# A minibinder on the strands of a peptidase C51 domain

A phenylalanine on one strand of the target, a peptidase C51 domain-containing protein, is the landmark of this site. The starting binder, 72 residues long, gathers its first two helices around that ring, while its first strand pairs with a neighboring target strand and the rest of its sheet meets a loop. All structures and binding effects here are computed, and none has been checked by experiment.

Target sequence: MGIVWLAAAGSSWSFGRNIISYEKNNFIEIARSQIGIRETNCENCGVAVKGYLSYVGIKSPAPWCAAFVSWCFGQAGYARPRTAWSPALFPRSRLVTAAKPGIVYGIFFASMKRIGHCGITERLQGDFIVGLEANTSLAGSREGDGVYRKVRHKRSIHRYADWL

Starting binder: DTEEAARRRLREILRDPDFQELFRDMARSGEPFIFEFQVRDDDGNEYRASLLVDFYRTKNGDIKASMRFFFQ

Here is the predicted structure of the unmutated complex.
């Protein structure tokens, strides 16, 4: 059984080695590095969660899925997006028709009549999307929300946006 | 009932060749994941079902999966 190795660990290559920018892989690697982050002490609380929210200008506990996505882009060197509001990740100018690694996806909540959740595409297999998602949990679990790798069928996705 | 519908949907997904290839790729890399899907009952209520997949190696070097199903 083979092991797949990804060379892009989110660092710039210096002169005298390979001069290659891994900005796309850096962005995904940053998001991947946050898997396992969990809320602590209260809903939408914890040091890491506060960090994501602070990046988008929020000082108190609030929903943080879009803040997480924004924070990952910021860590990768992008000025935008910078929002805590998940619908704002999908402006007309950024819409694309399909997932690819690095594409942001949005999930429509019928109860809210809008996109209410989002994630980052890590990779694809057929109609299945492997995503990195924050402010989410297991169904039926009593554990607090966190950063998880989730697989979804593309039928679950409402919109895709390219900020790279 | 909706739990039975969710389990039937899960069995269909587990037989999907693309899902099986994804599963094998995740097993090779040791990447745990959650497969999540929605099930809707006759009244339009949505229920969330999750399959938590984690991987471990046996002392023989084989890769096995620990799978837990959650239904809300």
């Amino acid at each position: 059984m083979g092991i797949v190795w990804l060379a892009a660990a989110g660092s710039s290559w210096s002169f005298g080695r390979n001069i290659i920018s891994y900005e796309k892989n850096n962005f995904i690697e940053i998001a991947r590095s946050q898997i396992g982050i969990r809320e602590t002490n209260c809903e939408n609380c914890g040091v890491a969660v506060k960090g994501y929210l602070s990046y988008v200008g929020i000082k108190s506990p609030a929903p943080w899925c879009a803040a997480f996505v924004s924070w990952c882009f910021g860590q990768a060197g992008y000025a935008r997006p910078r929002t805590a509001w998940s619908p704002a990740l999908f402006p007309r100018s950024r819409l694309v028709t399909a997932a690819k690694p690095g594409i942001v996806y949005g999930i429509f909540f019928a109860s809210m009549k809008r996109i209410g959740h989002c994630g980052i595409t890590e990779r694809l297999q057929g109609d299945f999307i492997v995503g990195l998602e924050a402010n989410t949990s297991l169904a039926g679990s009593r554990e607090g929300d966190g950063v998880y790798r989730k697989v979804r069928h593309k039928r679950s996705i409402h919109r895709y946006a390219d900020w790279l | 009932d909706t739990e039975e519908a969710a389990r039937r949907r899960l069995r269909e997904i587990l037989r999907d060749p693309d899902f099986q290839e994804l599963f094998r790729d995740m097993a090779r890399s040791g990447e745990p994941f959650i497969f999540e899907f929605q099930v809707r009952d006759d009244d339009g209520n949505e229920y969330r079902a999750s399959l938590l997949v984690d991987f471990y190696r046996t002392k023989n070097g084989d890769i096995k999966a620990s799978m837990r199903f959650f239904f809300q």

Each variant is made from the running best, initially the starting binder, and compared with it. Mutations always refer to the binder.

## The paired strand

R40I comes out ahead in the prediction and is carried forward. Neither arginine nor isoleucine at this first-strand position makes lasting contact with the target, so the interface does not explain the gain. Isoleucine's preference for strands may help the binder's own fold.

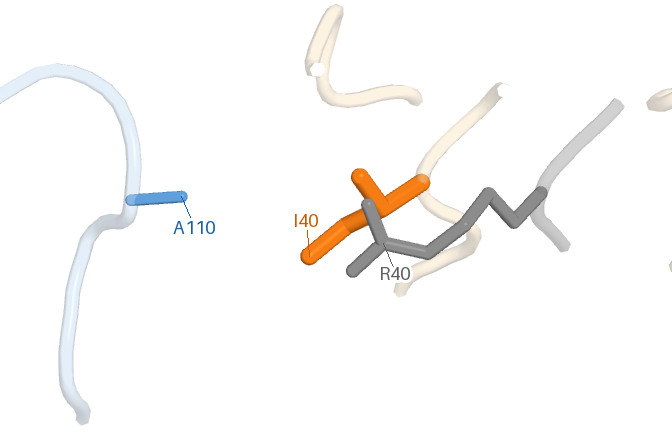
R40I is shown near target A110, with the old side chain in gray, the new one in orange and the target in blue. The close-ups each come from a single predicted structure, whose polar contacts are dashed; the description keeps to bonds found in a majority of the models.

E36A leaves the prediction about level and is not kept. The first-strand glutamate forms salt bridges with target K150 and R152. Alanine gives these up, but touches R152 and retains the backbone hydrogen bond to target V151. The charge pairs therefore seem dispensable, perhaps because water competes well for such groups.

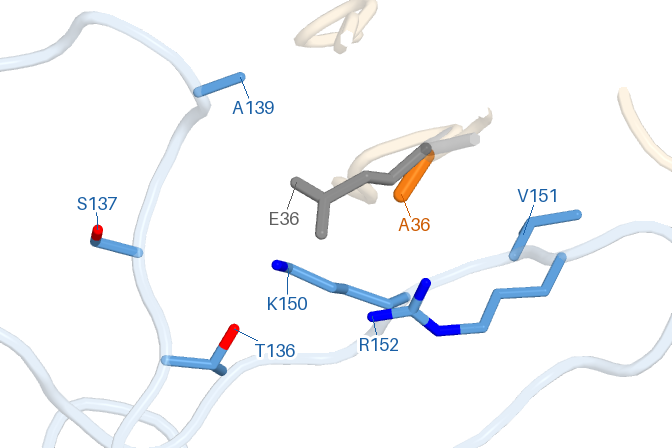
E36A is shown with target K150, V151 and R152.

## The second helix and the periphery

The calculation strongly disfavors F19I. On the second helix, isoleucine still meets target F128, as the phenylalanine does, but the binder shifts. Its I13 and D16 leave F128, and its D18 leaves target Q125. A flat ring probably organizes this cluster in a way that a smaller, branched side chain cannot.

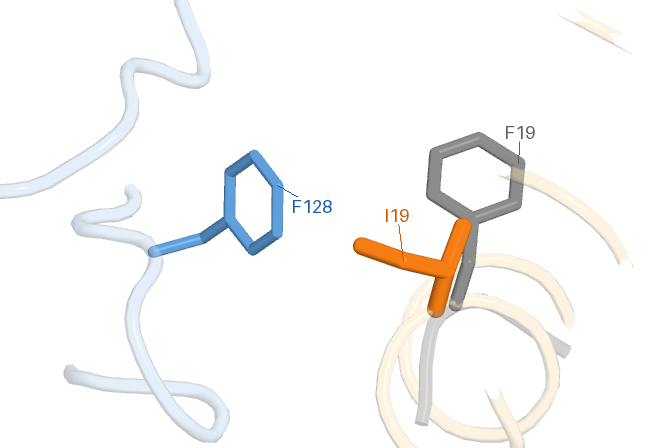
F19I is shown beside target F128, with the old binder superimposed on the new pose.

Together, P32N and K64E are favored by the calculation, and both join the running best. Binder loop residue 32 only grazes target R149 before and after, while residue 64 on the third strand has no persistent target partner. Elsewhere, binder M26 reaches target V151, and binder R9 is no longer near the like-charged target R155. These adjustments may contribute, but neither mutation can be credited separately.

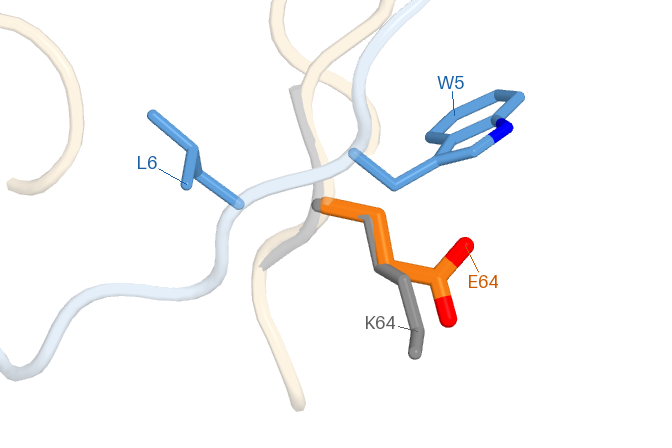
K64E is shown with target W5 and L6, with the old binder overlaid on the new pose.

With E21Q the prediction is essentially unchanged, so glutamate stays. Both side chains lie against target Q125 from the second helix, and binder D18 gains a hydrogen bond to that glutamine. A neutral amide partner apparently has no need of a charge at position 21.

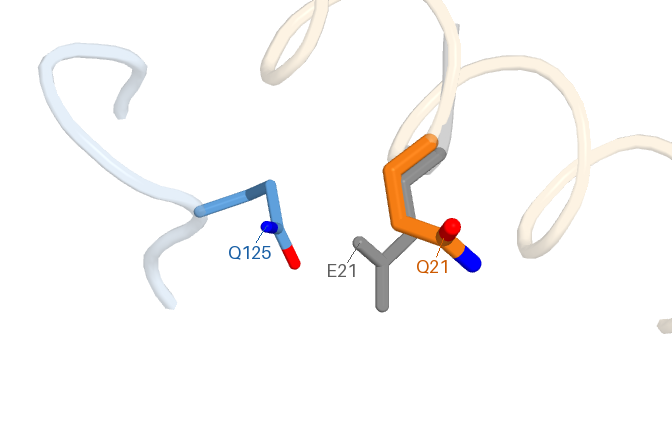
E21Q is shown next to target Q125.

## The hydrophobic patches and their surroundings

The variant combining I34W and M67L falls far behind in the prediction. On the first strand, I34 fits against target L138, Y148 and K150, with backbone hydrogen bonds to target R149 and V151. Tryptophan keeps all this and also reaches target T136 and S137, yet the binder moves: its F33 loses target R149, and its R48 loses target L138 and A139. Crowding by the indole is a plausible cause, although M67L, on the third strand and out of contact with the target, could disturb the fold.

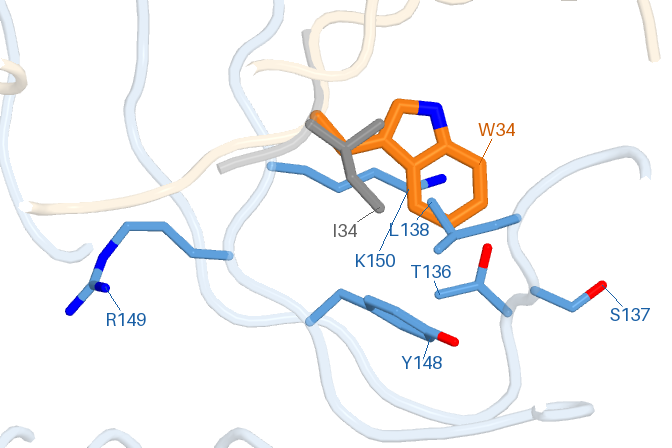
I34W is shown among target T136, S137, L138, Y148, R149 and K150.

F19H is heavily disfavored by the calculation. Histidine keeps the contact with target F128, but binder D16 loses that ring and binder D18 loses target Q125 and G126. New contacts from binder L22 to F128 and binder D25 to Q125 do not compensate. Taken with F19I, this suggests that position 19 needs size and a nonpolar ring together, and that imidazole is too small or too polar.

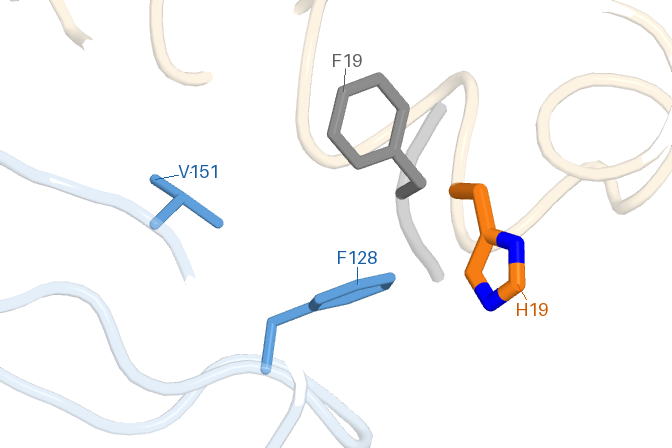
F19H is shown with target F128 and V151.

L22V with R28H comes out behind in the prediction. From the second helix, L22 spans target Q125, V130 and V151, whereas the shorter valine reaches only Q125. The binder's sheet also loses contacts, including F35 with target R152 and the close packing of E36 against target K150. Residue 28, farther along the helix, engages the target in neither form, so lost hydrophobic reach is the likelier cause, though the pair does not isolate it.

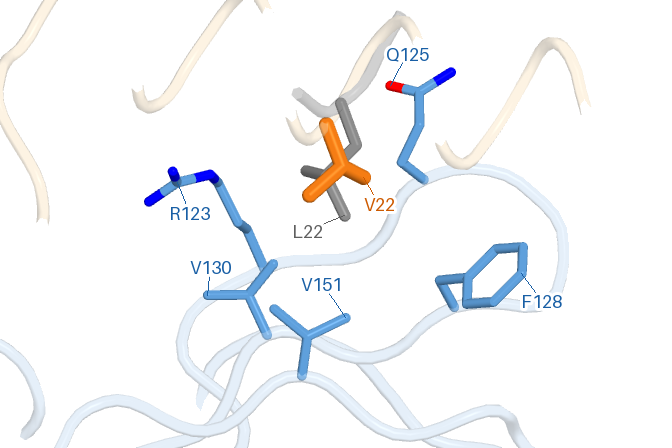
L22V is shown facing target Q125, V130 and V151.

I63V makes no appreciable difference to the calculation and is left out. It trims a methyl group from a third-strand position where neither side chain has a regular target partner.

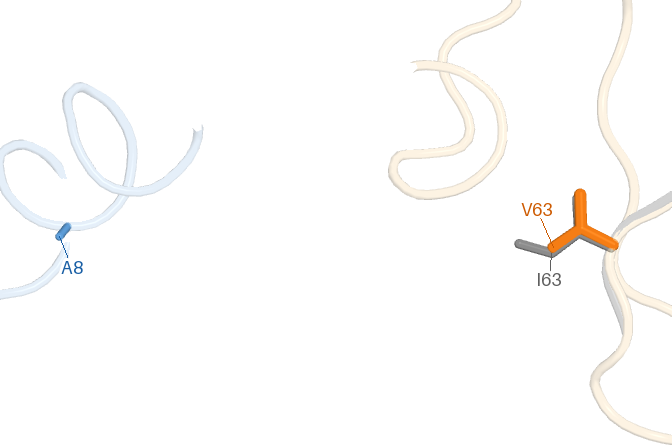
I63V is shown with target A8.

For F70R, too, the predicted result is about even, and phenylalanine remains. On the third strand, F70 rests against target L138 and A139, while arginine retains only A139. Binder E46 gains contact with target A110, including a hydrogen bond to its backbone, and binder R9 again approaches target R155. Either the ring contributes little here or these changes offset one another.

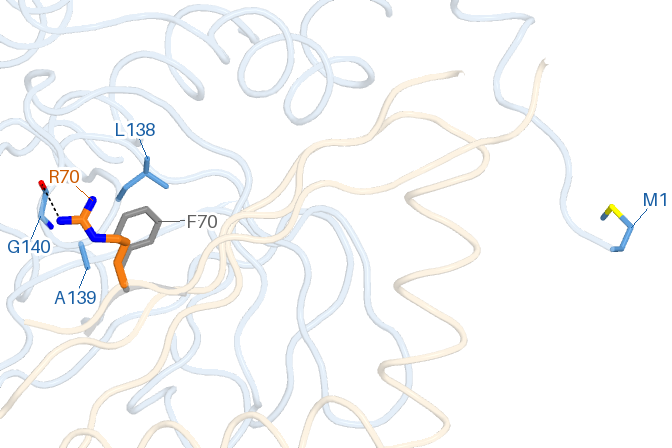
F70R is shown beside target L138, A139 and G140.

L22T puts the design far behind in the prediction. Like valine, threonine keeps target Q125 but cannot reach target V130 and V151, and it brings a hydroxyl toward a nonpolar patch. Binder D18 also slips from Q125, and binder E36 packs less closely against target K150. As a single mutation, this supports the inference that leucine's length and hydrophobicity matter.

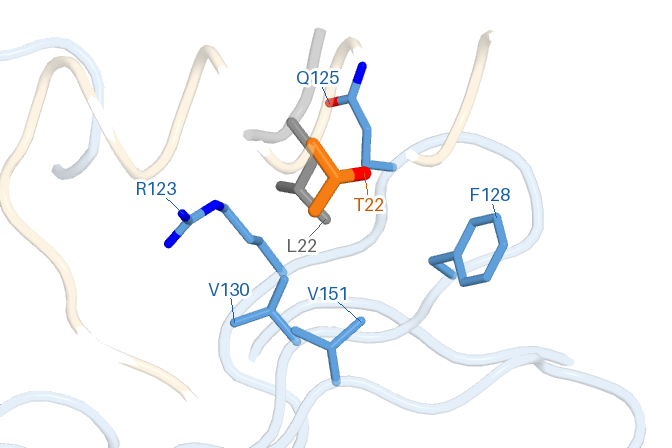
L22T is shown facing target Q125, V130 and V151.

The calculation favors F35L, which enters the running best. The first-strand phenylalanine touches target F128, V151 and R152, and leucine touches only V151. However, binder F19 now reaches V151 and binder E36 settles against R152. The gain comes despite binder R9 nearing target R155 and binder Q72 losing its hydrogen bond to the backbone of target G140. The smaller side chain may let its neighbors fit more snugly.

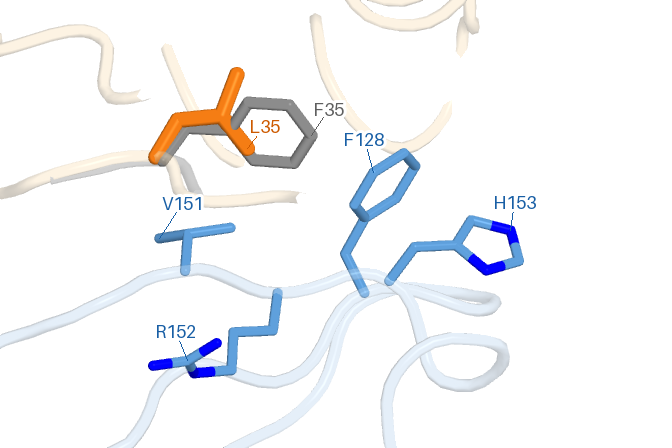
F35L is shown among target F128, V151, R152 and H153.

## The helices and their connecting loop

D16Y comes out roughly level in the prediction and is not adopted. Aspartate and tyrosine both lean on target F128 from the loop between the helices. Binder D18 gains a hydrogen bond to the backbone of target D127 but also approaches its negative charge, while the repulsion between binder R9 and target R155 eases. Binder F19 loses target V151, and binder E36 loses its salt bridge to target R152. The gains and losses may simply cancel.

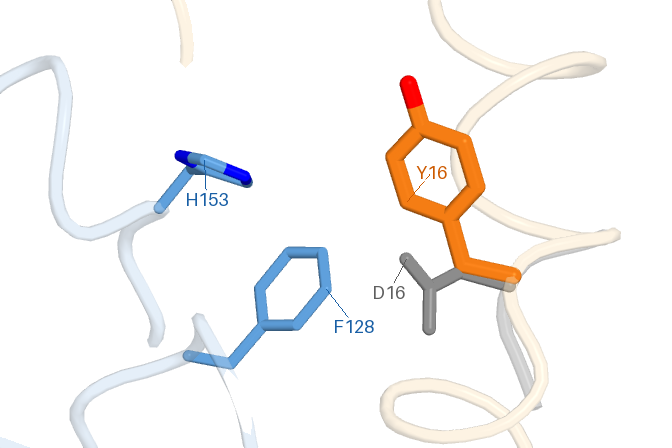
D16Y is shown with target F128 and H153.

The calculation is indifferent to A5L, so alanine stays. This first-helix position makes no sustained target contact with either side chain. The salt bridge from binder E36 to target R152 disappears without evident cost, consistent with E36A.

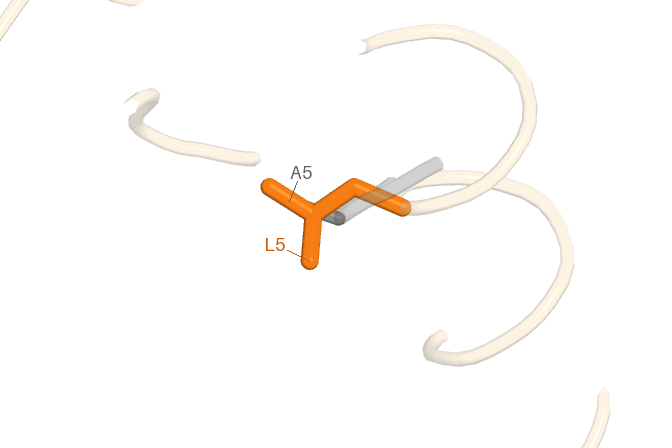
A5L is shown with no target residue near enough to draw.

D18V and F19R together are strongly disfavored by the calculation. In the running best, these second-helix residues cover target Q125, G126, F128 and V151. The variant cannot be placed reliably on the target, so there are no new contacts to interpret. Putting a charge into the nonpolar setting of F19 is a likely problem, given the other mutations there, but D18V may share the responsibility.

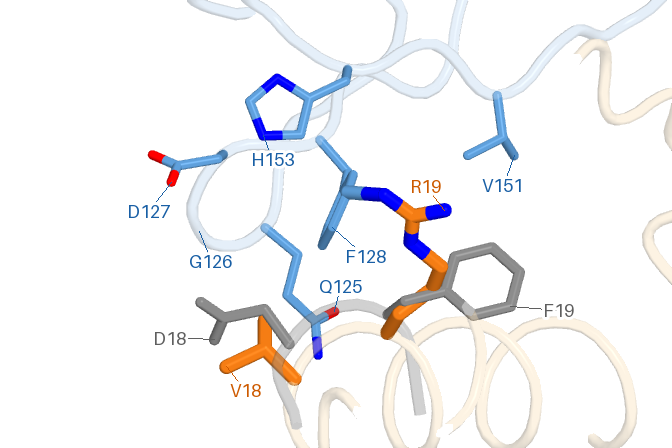
D18V and F19R are shown with target Q125, G126, D127, F128, V151 and H153.

R9Q ends up on a par with the running best in the prediction and is not retained. The first-helix arginine sits near the positive charge of target R155, which glutamine merely brushes. Removing that repulsion might be expected to help, but it may be weak in water. Meanwhile, binder R48 loses its contact with target A139, and binder S50 its hydrogen bond to that residue's backbone.

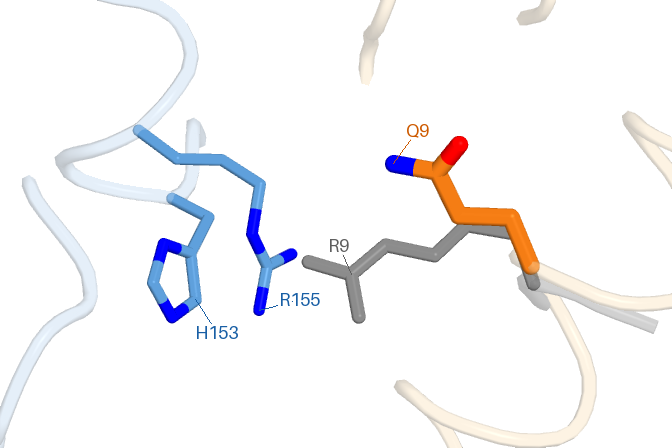
R9Q is shown near target H153 and R155.

## The sheet against the target loop

Pairing E36W with F70W leaves the design behind in the prediction. On the first strand, W36 keeps the backbone bond to target V151 and touches target A139 and R152, but the salt bridges are gone. On the third strand, W70 exchanges target L138 and A139 for target R142. Binder I34 loses L138, and binder R48 loses target S137 and A139. Since E36A and F70R are each tolerated, added bulk beside this loop seems a better explanation than the lost charge, though neither tryptophan is tested alone.

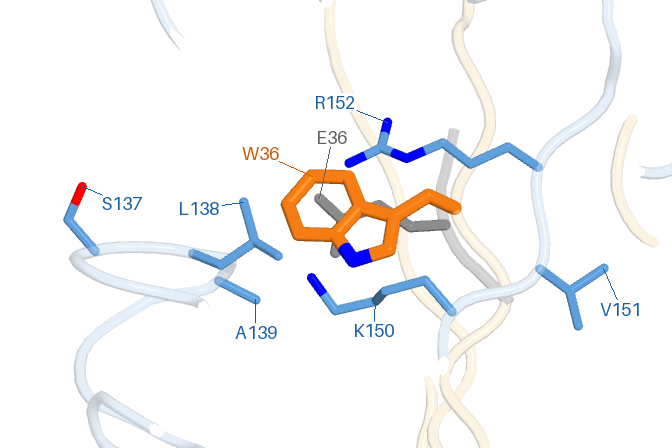
E36W is shown with target S137, L138, A139, K150, V151 and R152.

## The whole interface

The best design carries P32N, F35L, R40I and K64E. It comes out far ahead of the starting binder in the prediction, with a confidently modeled interface.

Final binder: DTEEAARRRLREILRDPDFQELFRDMARSGENFILEFQVIDDDGNEYRASLLVDFYRTKNGDIEASMRFFFQ

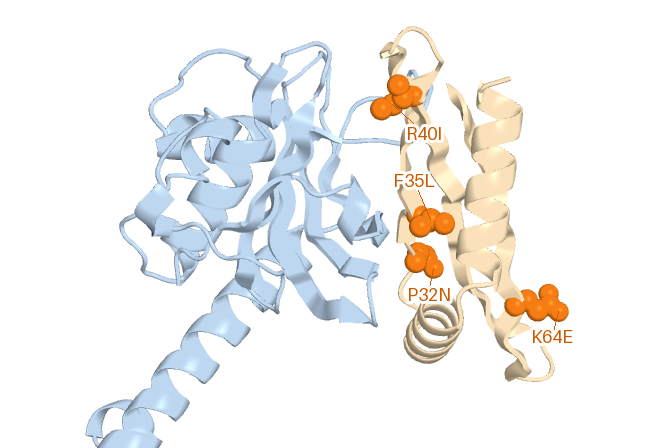
The final complex is shown with the target in pale blue, the binder in pale orange and the mutated side chains as orange spheres.

The predictions favor a binder that combines strand pairing with a closely fitted hydrophobic patch. The backbones of binder I34 and E36 pair with the target strand bearing R149 and V151. Beside them, the favored binder side chains are phenylalanine at 19 against target F128, leucine at 22 to reach target V130 and V151, and leucine rather than phenylalanine at 35. Isoleucine at 34 appears well sized for target L138 and Y148.

Charge at binder positions 9, 21 and 36 matters little in these calculations, whereas a position off the interface, such as 40, can help. The changes to avoid are smaller or more polar side chains at 19 and 22 and, less certainly because they come only in paired mutations, tryptophans where the binder's sheet meets the target loop around L138.